The target was a GIY-YIG domain-containing protein from Clostridiaceae.

Target sequence: MDKKLSRKEMIAQYKEAKLDMGVYRIKNVKTGKYLLGSTTDIKNIYNKFEFGAQTSTPGVFPRKLAADITEYGFDNFSIEVLELLDVKPEMTKSEIDEELKLLEDIWRDKLGKGNEY

Starting minibinder sequence: SLSKEEQKQIGLAILQGQIDFYKAQVRKVEEQIEENEGDGERVRELEAELKFLSGIKYSLKFAFRLLEDAQ

Every structure and every effect on binding described here was computed by a predictive model, not measured.

The first candidate changed the binder's Arg65 to Asn and Leu66 to His, both in its second helix. Arg65 had formed a salt bridge with target Glu83 and rested on Ile106, close to the like-charged Lys110, while Leu66 had only grazed Asp109. Predicted affinity decreased sharply, and no reliable pose emerged. Asparagine lacks arginine's reach and charge, a plausible cause, although the histidine may have contributed.

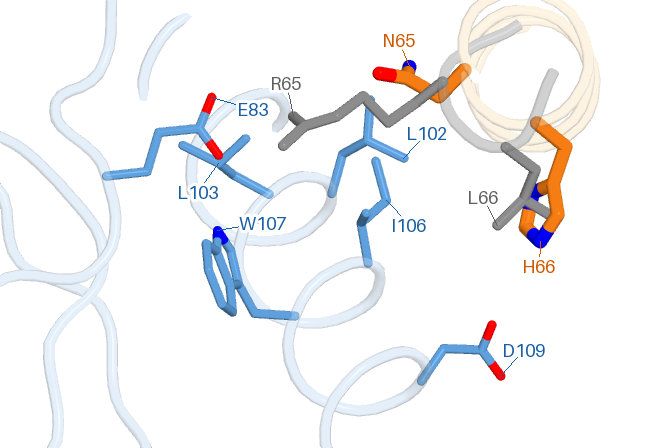
Arg65 to Asn and Leu66 to His near target Glu83, Ile106 and Asp109, with old side chains gray, new ones orange and target residues blue. Here and below, any dashes link polar atoms that lie close in one sampled model; the discussion ignores those that don't recur across predictions.

The next replacements were Gly17 to Pro in the first helix and Arg44 to Ala in the second, at positions without lasting target contact. The candidate ranked about level with the starting design, which remained the baseline. Neither new residue engaged the target, though binder Arg27 gained a salt bridge with target Glu95.

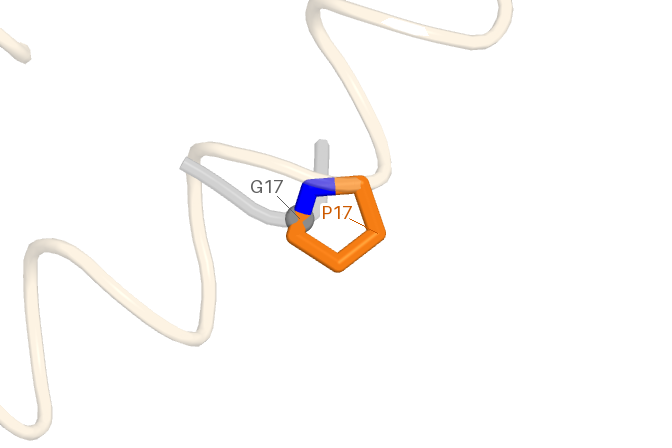
Gly17 to Pro, with no target residue close enough to draw.

Lys61 to Leu was paired with Phe62 to Glu. Lys61 had bridged to target Glu99 and leaned on Leu102; Phe62 had lain across Leu102, Asp105, Ile106 and Asp109. The pair was computed to be highly unfavorable, and the binder could not be placed with confidence. A carboxylate at 62 would probably repel the aspartates while covering the nonpolar residues poorly.

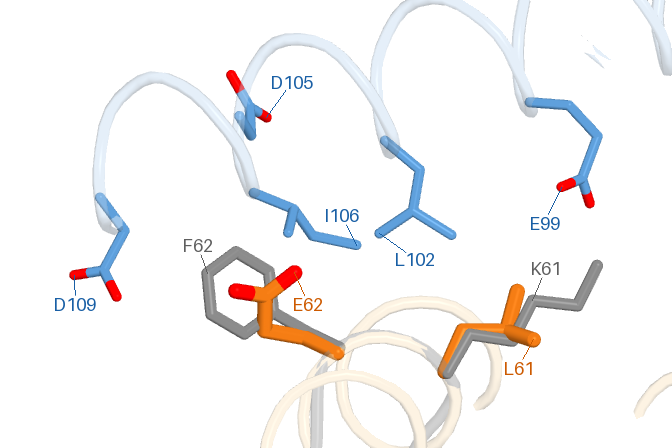
Phe62 to Glu and Lys61 to Leu, overlaid on the baseline pose beside target Glu99, Leu102, Asp105, Ile106 and Asp109.

Lys57 to Met and Lys61 to Met altered the partners of target Glu98 and Glu99, respectively. This candidate ranked far worse and had no dependable pose. Methionine keeps much of lysine's length without its charge, so removing both cations from this acidic patch may have been the cost.

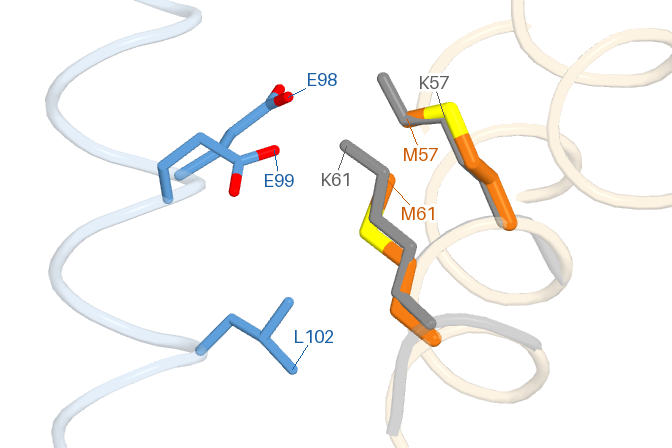
Lys57 to Met and Lys61 to Met, overlaid on the baseline pose near target Glu98, Glu99 and Leu102.

Another candidate combined Ser54 to His, at a second-helix position with no persistent contact, and Phe62 to Asn, over target Leu102 and Ile106. It was predicted to destabilize the complex severely, and its placement was uncertain. A small polar amide seemed a poor substitute for the ring's broad surface, though its effect was not separated from the histidine's.

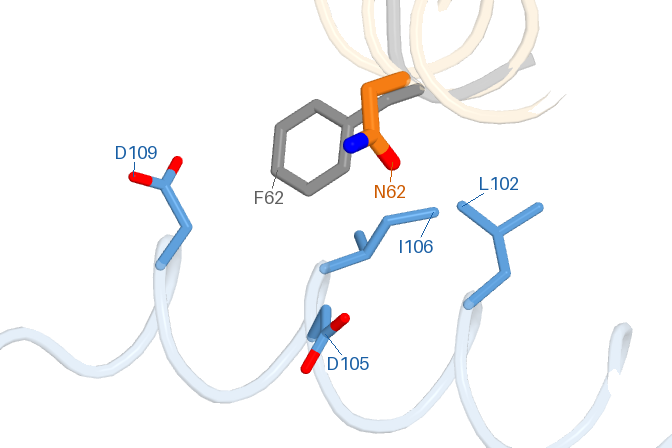
Phe62 to Asn, overlaid on the baseline pose against target Leu102, Asp105, Ile106 and Asp109.

Tyr58 to Lys, Lys61 to Gly and Leu66 to Lys came together. Tyr58 had packed against target Leu102 and Asp105 and hydrogen-bonded to the latter; Lys61 had reached Glu99, and Leu66 had brushed Asp109. Predicted affinity decreased. The binder adopted a different pose, with Lys58 and Gly61 disengaged and Lys66 hydrogen-bonded to the backbone of target Asp75. Reduced packing on Leu102 may have released it from the original site.

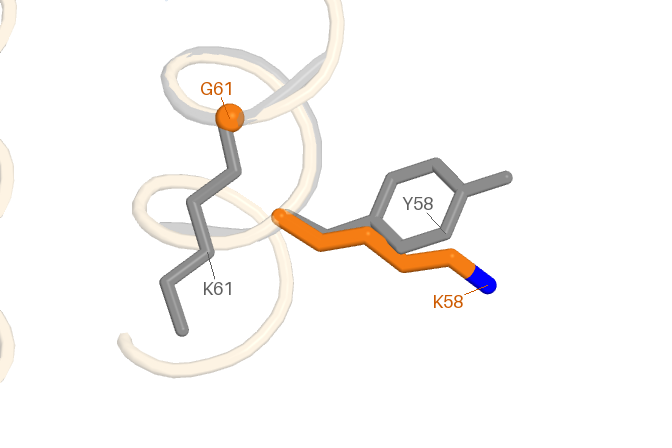
Tyr58 to Lys and Lys61 to Gly, with the old binder overlaid on the new pose and no target residue near enough to draw.

Tyr58 to Phe and Arg65 to Lys involved the binder's hydrogen bond to target Asp105 and its salt bridge to Glu83. The result was far inferior by the score, with no trustworthy pose. Both replacements were conservative, but phenylalanine lacks the hydroxyl and lysine offers less reach and fewer donors than arginine. Either loss could have mattered.

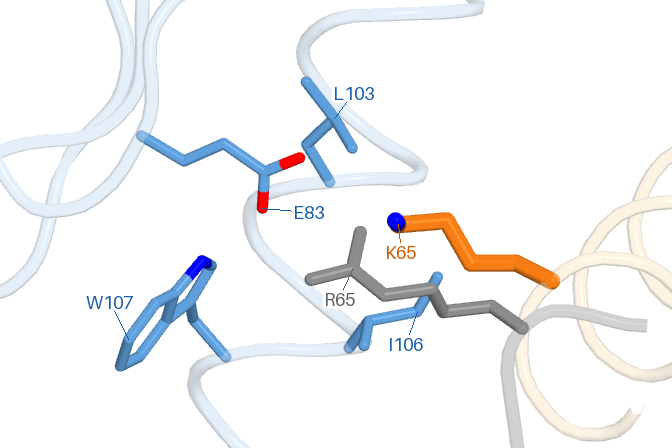
Arg65 to Lys among target Glu83, Leu103, Ile106 and Trp107.

Ser54 to Lys was tried with Tyr58 to His. The serine had been disengaged, and the tyrosine had touched target Leu102 and Asp105. Predicted affinity increased, and this candidate became the baseline. Lys54 packed against Glu98 and formed a salt bridge with it, while His58 preserved the tyrosine's packing and hydrogen bond. Binder Arg65 also no longer sat close to target Lys110. The added ion pair was a likely benefit, but the smaller ring may have helped too.

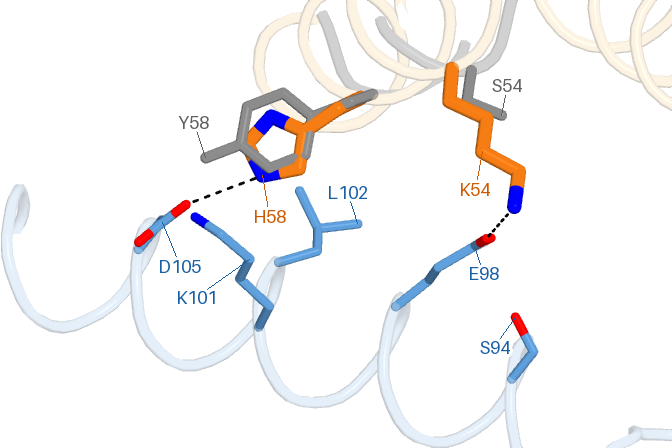
Ser54 to Lys and Tyr58 to His beside target Glu98, Lys101, Leu102 and Asp105.

Lys61 to Arg and Phe62 to Met then varied the neighbors that shared target Leu102. They were computed to be strongly unfavorable. Arg61 kept the lysine's contacts, but Met62 no longer reached Asp109. Elsewhere, binder His58 gained packing on target Lys101, and Lys54 lost its packing on Glu98. A flexible chain may have filled the site less well than a flat ring.

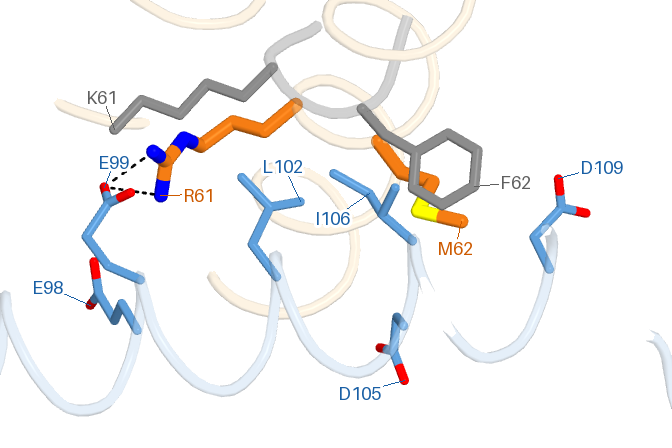
Phe62 to Met and Lys61 to Arg facing target Glu99, Leu102, Asp105, Ile106 and Asp109.

Lys54 to Arg and Lys61 to Arg exchanged the cations facing target Glu98 and Glu99. The candidate ranked much worse. Both salt bridges survived and His58 again met Lys101, but Arg54 lacked the lysine's packing on Glu98. Such modest differences hardly explained the drop, although the recurrence of Arg61 suggested that it might fit poorly.

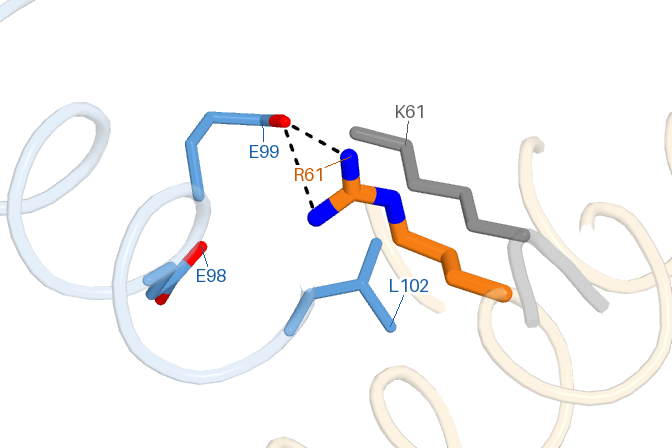
Lys61 to Arg near target Glu98, Glu99 and Leu102.

Lys57 to Arg, at a salt bridge with target Glu98, was accompanied by Phe64 to His, at a second-helix position lacking steady contact. The pair was predicted to stabilize the complex and was carried forward. Arg57 kept the bridge, and His64 stayed clear of the target. A guanidinium group may have engaged the carboxylate better, but the contacts did not reveal the source of the gain.

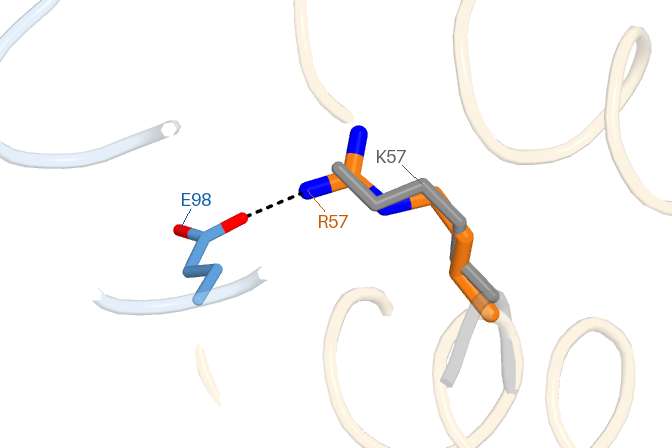
Lys57 to Arg beside target Glu98.

The following candidate carried Gly17 to Pro, Ser59 to Pro and Lys61 to Ala. Of the old residues, only Lys61 had consistently touched the target, at Glu99 and Leu102. It ranked better, and all three replacements entered the baseline. Neither proline made lasting contact, while Ala61 still packed on Leu102. Binder Arg57 switched from Glu98 to Glu99, and in the first helix Arg27 bridged to target Glu95 and Glu30 hydrogen-bonded to Ser94. Alanine may have made room for Arg57, or the prolines may have adjusted the helices, since proline tends to bend them.

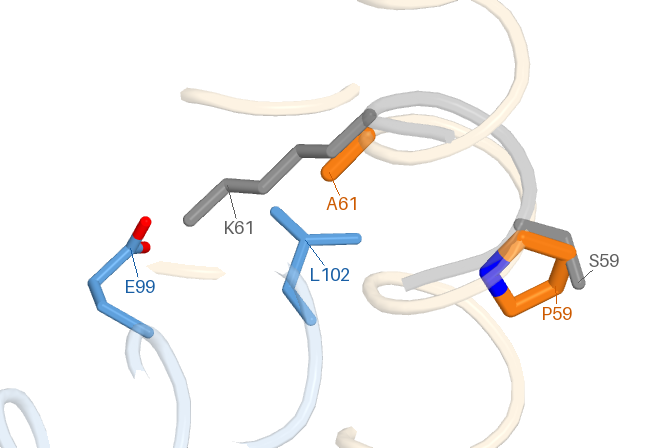
Lys61 to Ala and Ser59 to Pro, with target Glu99 and Leu102.

Arg27 to Lys was combined with Phe62 to Lys. In the baseline, Arg27 held both target Glu95 and the backbone of Glu90, and Phe62 covered the patch around Leu102 and Ile106. Predicted affinity fell steeply. Lys27 only skimmed Glu95, while Lys62 formed salt bridges with Asp105 and Asp109 but lost Ile106. The new ion pairs apparently could not repay the losses at the two positions.

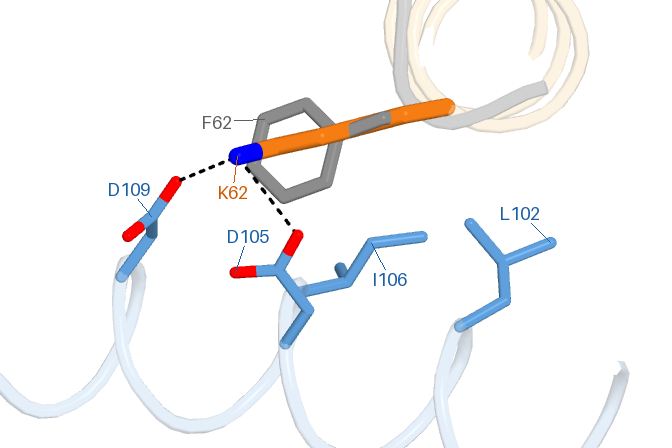
Phe62 to Lys against target Leu102, Asp105, Ile106 and Asp109.

Next came Lys54 to Ser, His58 to Tyr and Asp69 to Leu. Lys54 had engaged target Glu98, His58 had touched Lys101, Leu102 and Asp105, and Asp69 had made no regular contact. The combination was computed to be very unfavorable and yielded no convincing pose. It undid an earlier gain, which probably contributed, though Leu69 could not be excluded.

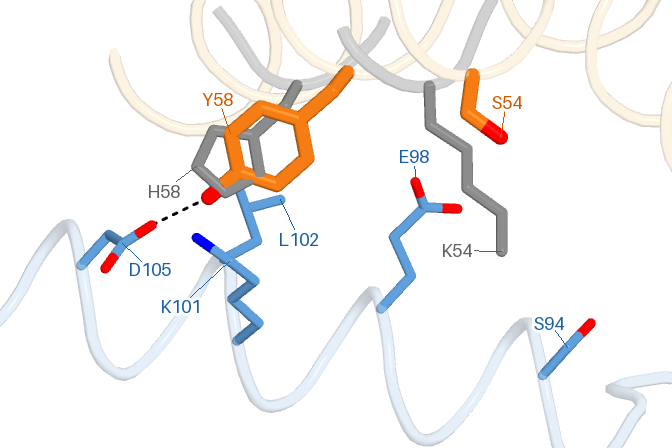
His58 to Tyr and Lys54 to Ser near target Glu98, Lys101, Leu102 and Asp105.

Glu30 to Arg, Lys54 to His and Arg57 to Glu changed the partners of target Ser94, Glu98 and Glu99, respectively. This candidate ranked far below the baseline, and its pose was unresolved. Glu57 would have faced a like charge, and a mostly neutral His54 would have paired weakly with Glu98, so electrostatic mismatch was a reasonable inference.

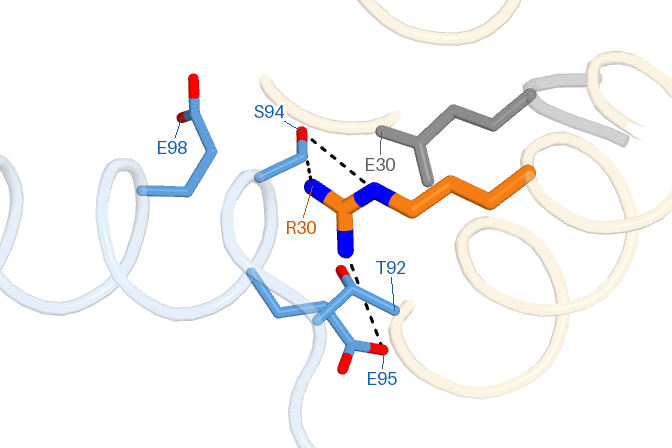
Glu30 to Arg near target Thr92, Ser94, Glu95 and Glu98.

Arg27 to Lys was also tested with His58 to Tyr, affecting contacts with target Glu90 and Glu95 and with Lys101, Leu102 and Asp105. The complex was predicted to be greatly destabilized. Lys27 retained the salt bridge but not the backbone hydrogen bond, and Tyr58 kept Leu102 and Asp105 but missed Lys101. Arginine's branched tip and histidine's compact ring may each have suited details that their substitutes could not match.

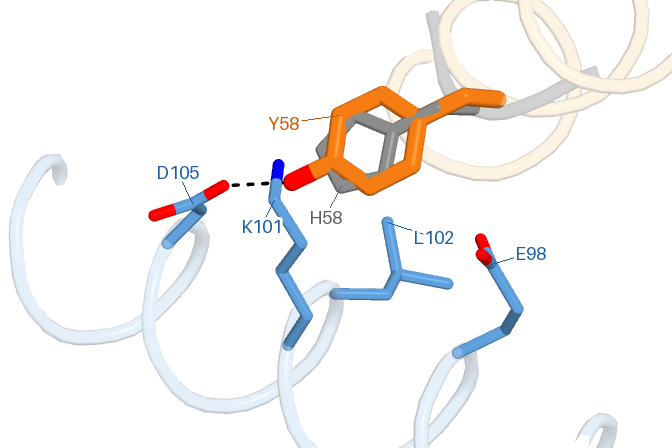
His58 to Tyr beside target Glu98, Lys101, Leu102 and Asp105.

Arg27 to Tyr and Arg57 to His replaced the binder's salt-bridge partners for target Glu95 and Glu99. By the score, the candidate was greatly inferior. Tyr27 made only glancing contact with Thr92, and His57 had no stable partner. Both positions appeared to need a long, charged side chain to reach the glutamates.

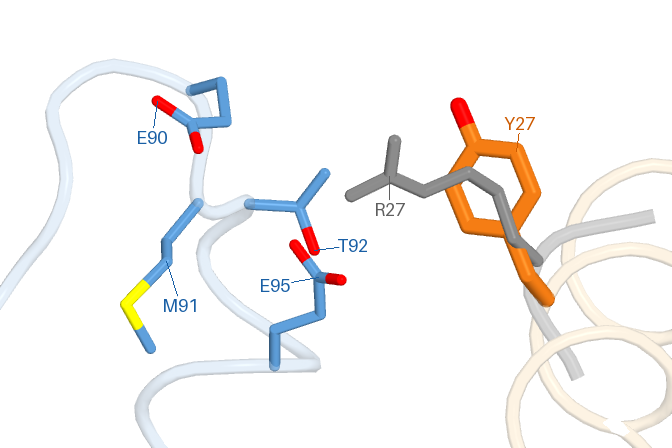
Arg27 to Tyr near target Glu90, Met91, Thr92 and Glu95.

Phe62 to Tyr and Leu66 to Tyr involved the ring spanning target Leu102 to Asp109 and the leucine that grazed Asp109. The candidate ranked worse. Tyr62 preserved the packing and added a hydrogen bond to Asp109, while Tyr66 made no enduring contact. The contacts left the decline unexplained, though stripping water from a hydroxyl can cost more than its new bond returns.

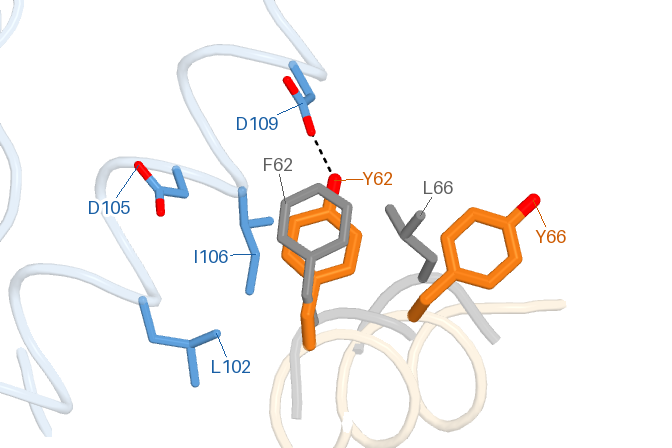
Phe62 to Tyr and Leu66 to Tyr beside target Leu102, Asp105, Ile106 and Asp109.

The best design overall was the baseline reached with the two prolines and Ala61. It ranked far better than the start and had a confidently predicted interface. It carried Gly17 to Pro, Ser54 to Lys, Lys57 to Arg, Tyr58 to His, Ser59 to Pro, Lys61 to Ala and Phe64 to His.

Final sequence: SLSKEEQKQIGLAILQPQIDFYKAQVRKVEEQIEENEGDGERVRELEAELKFLKGIRHPLAFAHRLLEDAQ

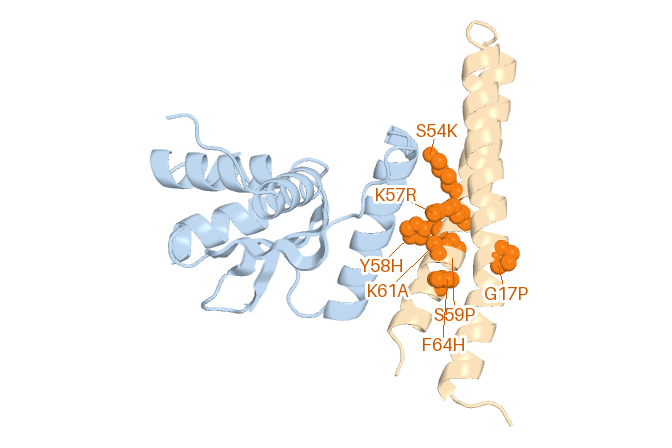
The final complex, with the target pale blue, the binder pale orange and side chains that differ from the start shown as orange spheres.

The predictions favored a binder that covered the target's nonpolar Leu102 and Ile106 while pairing with the surrounding acidic residues. At the center, they preferred phenylalanine at binder position 62, a compact hydrogen-bonding histidine at 58 for Asp105, and a small alanine at 61 against Leu102. Around these, they favored long cations: Lys54 for target Glu98, Arg57 for Glu99, Arg27 for Glu95 and the Glu90 backbone, and Arg65 for Glu83, despite its proximity to Lys110 in the final model. Binder Glu30 added a hydrogen bond to target Ser94.

The predictions disfavored candidates that replaced Phe62, put arginine at 61, shortened Arg27 or Arg65, or neutralized or reversed the charge at 57. Keeping a charge or adding a polar bond did not ensure better predicted affinity. Because replacements were always tested in groups, these preferences remained inferences about individual positions.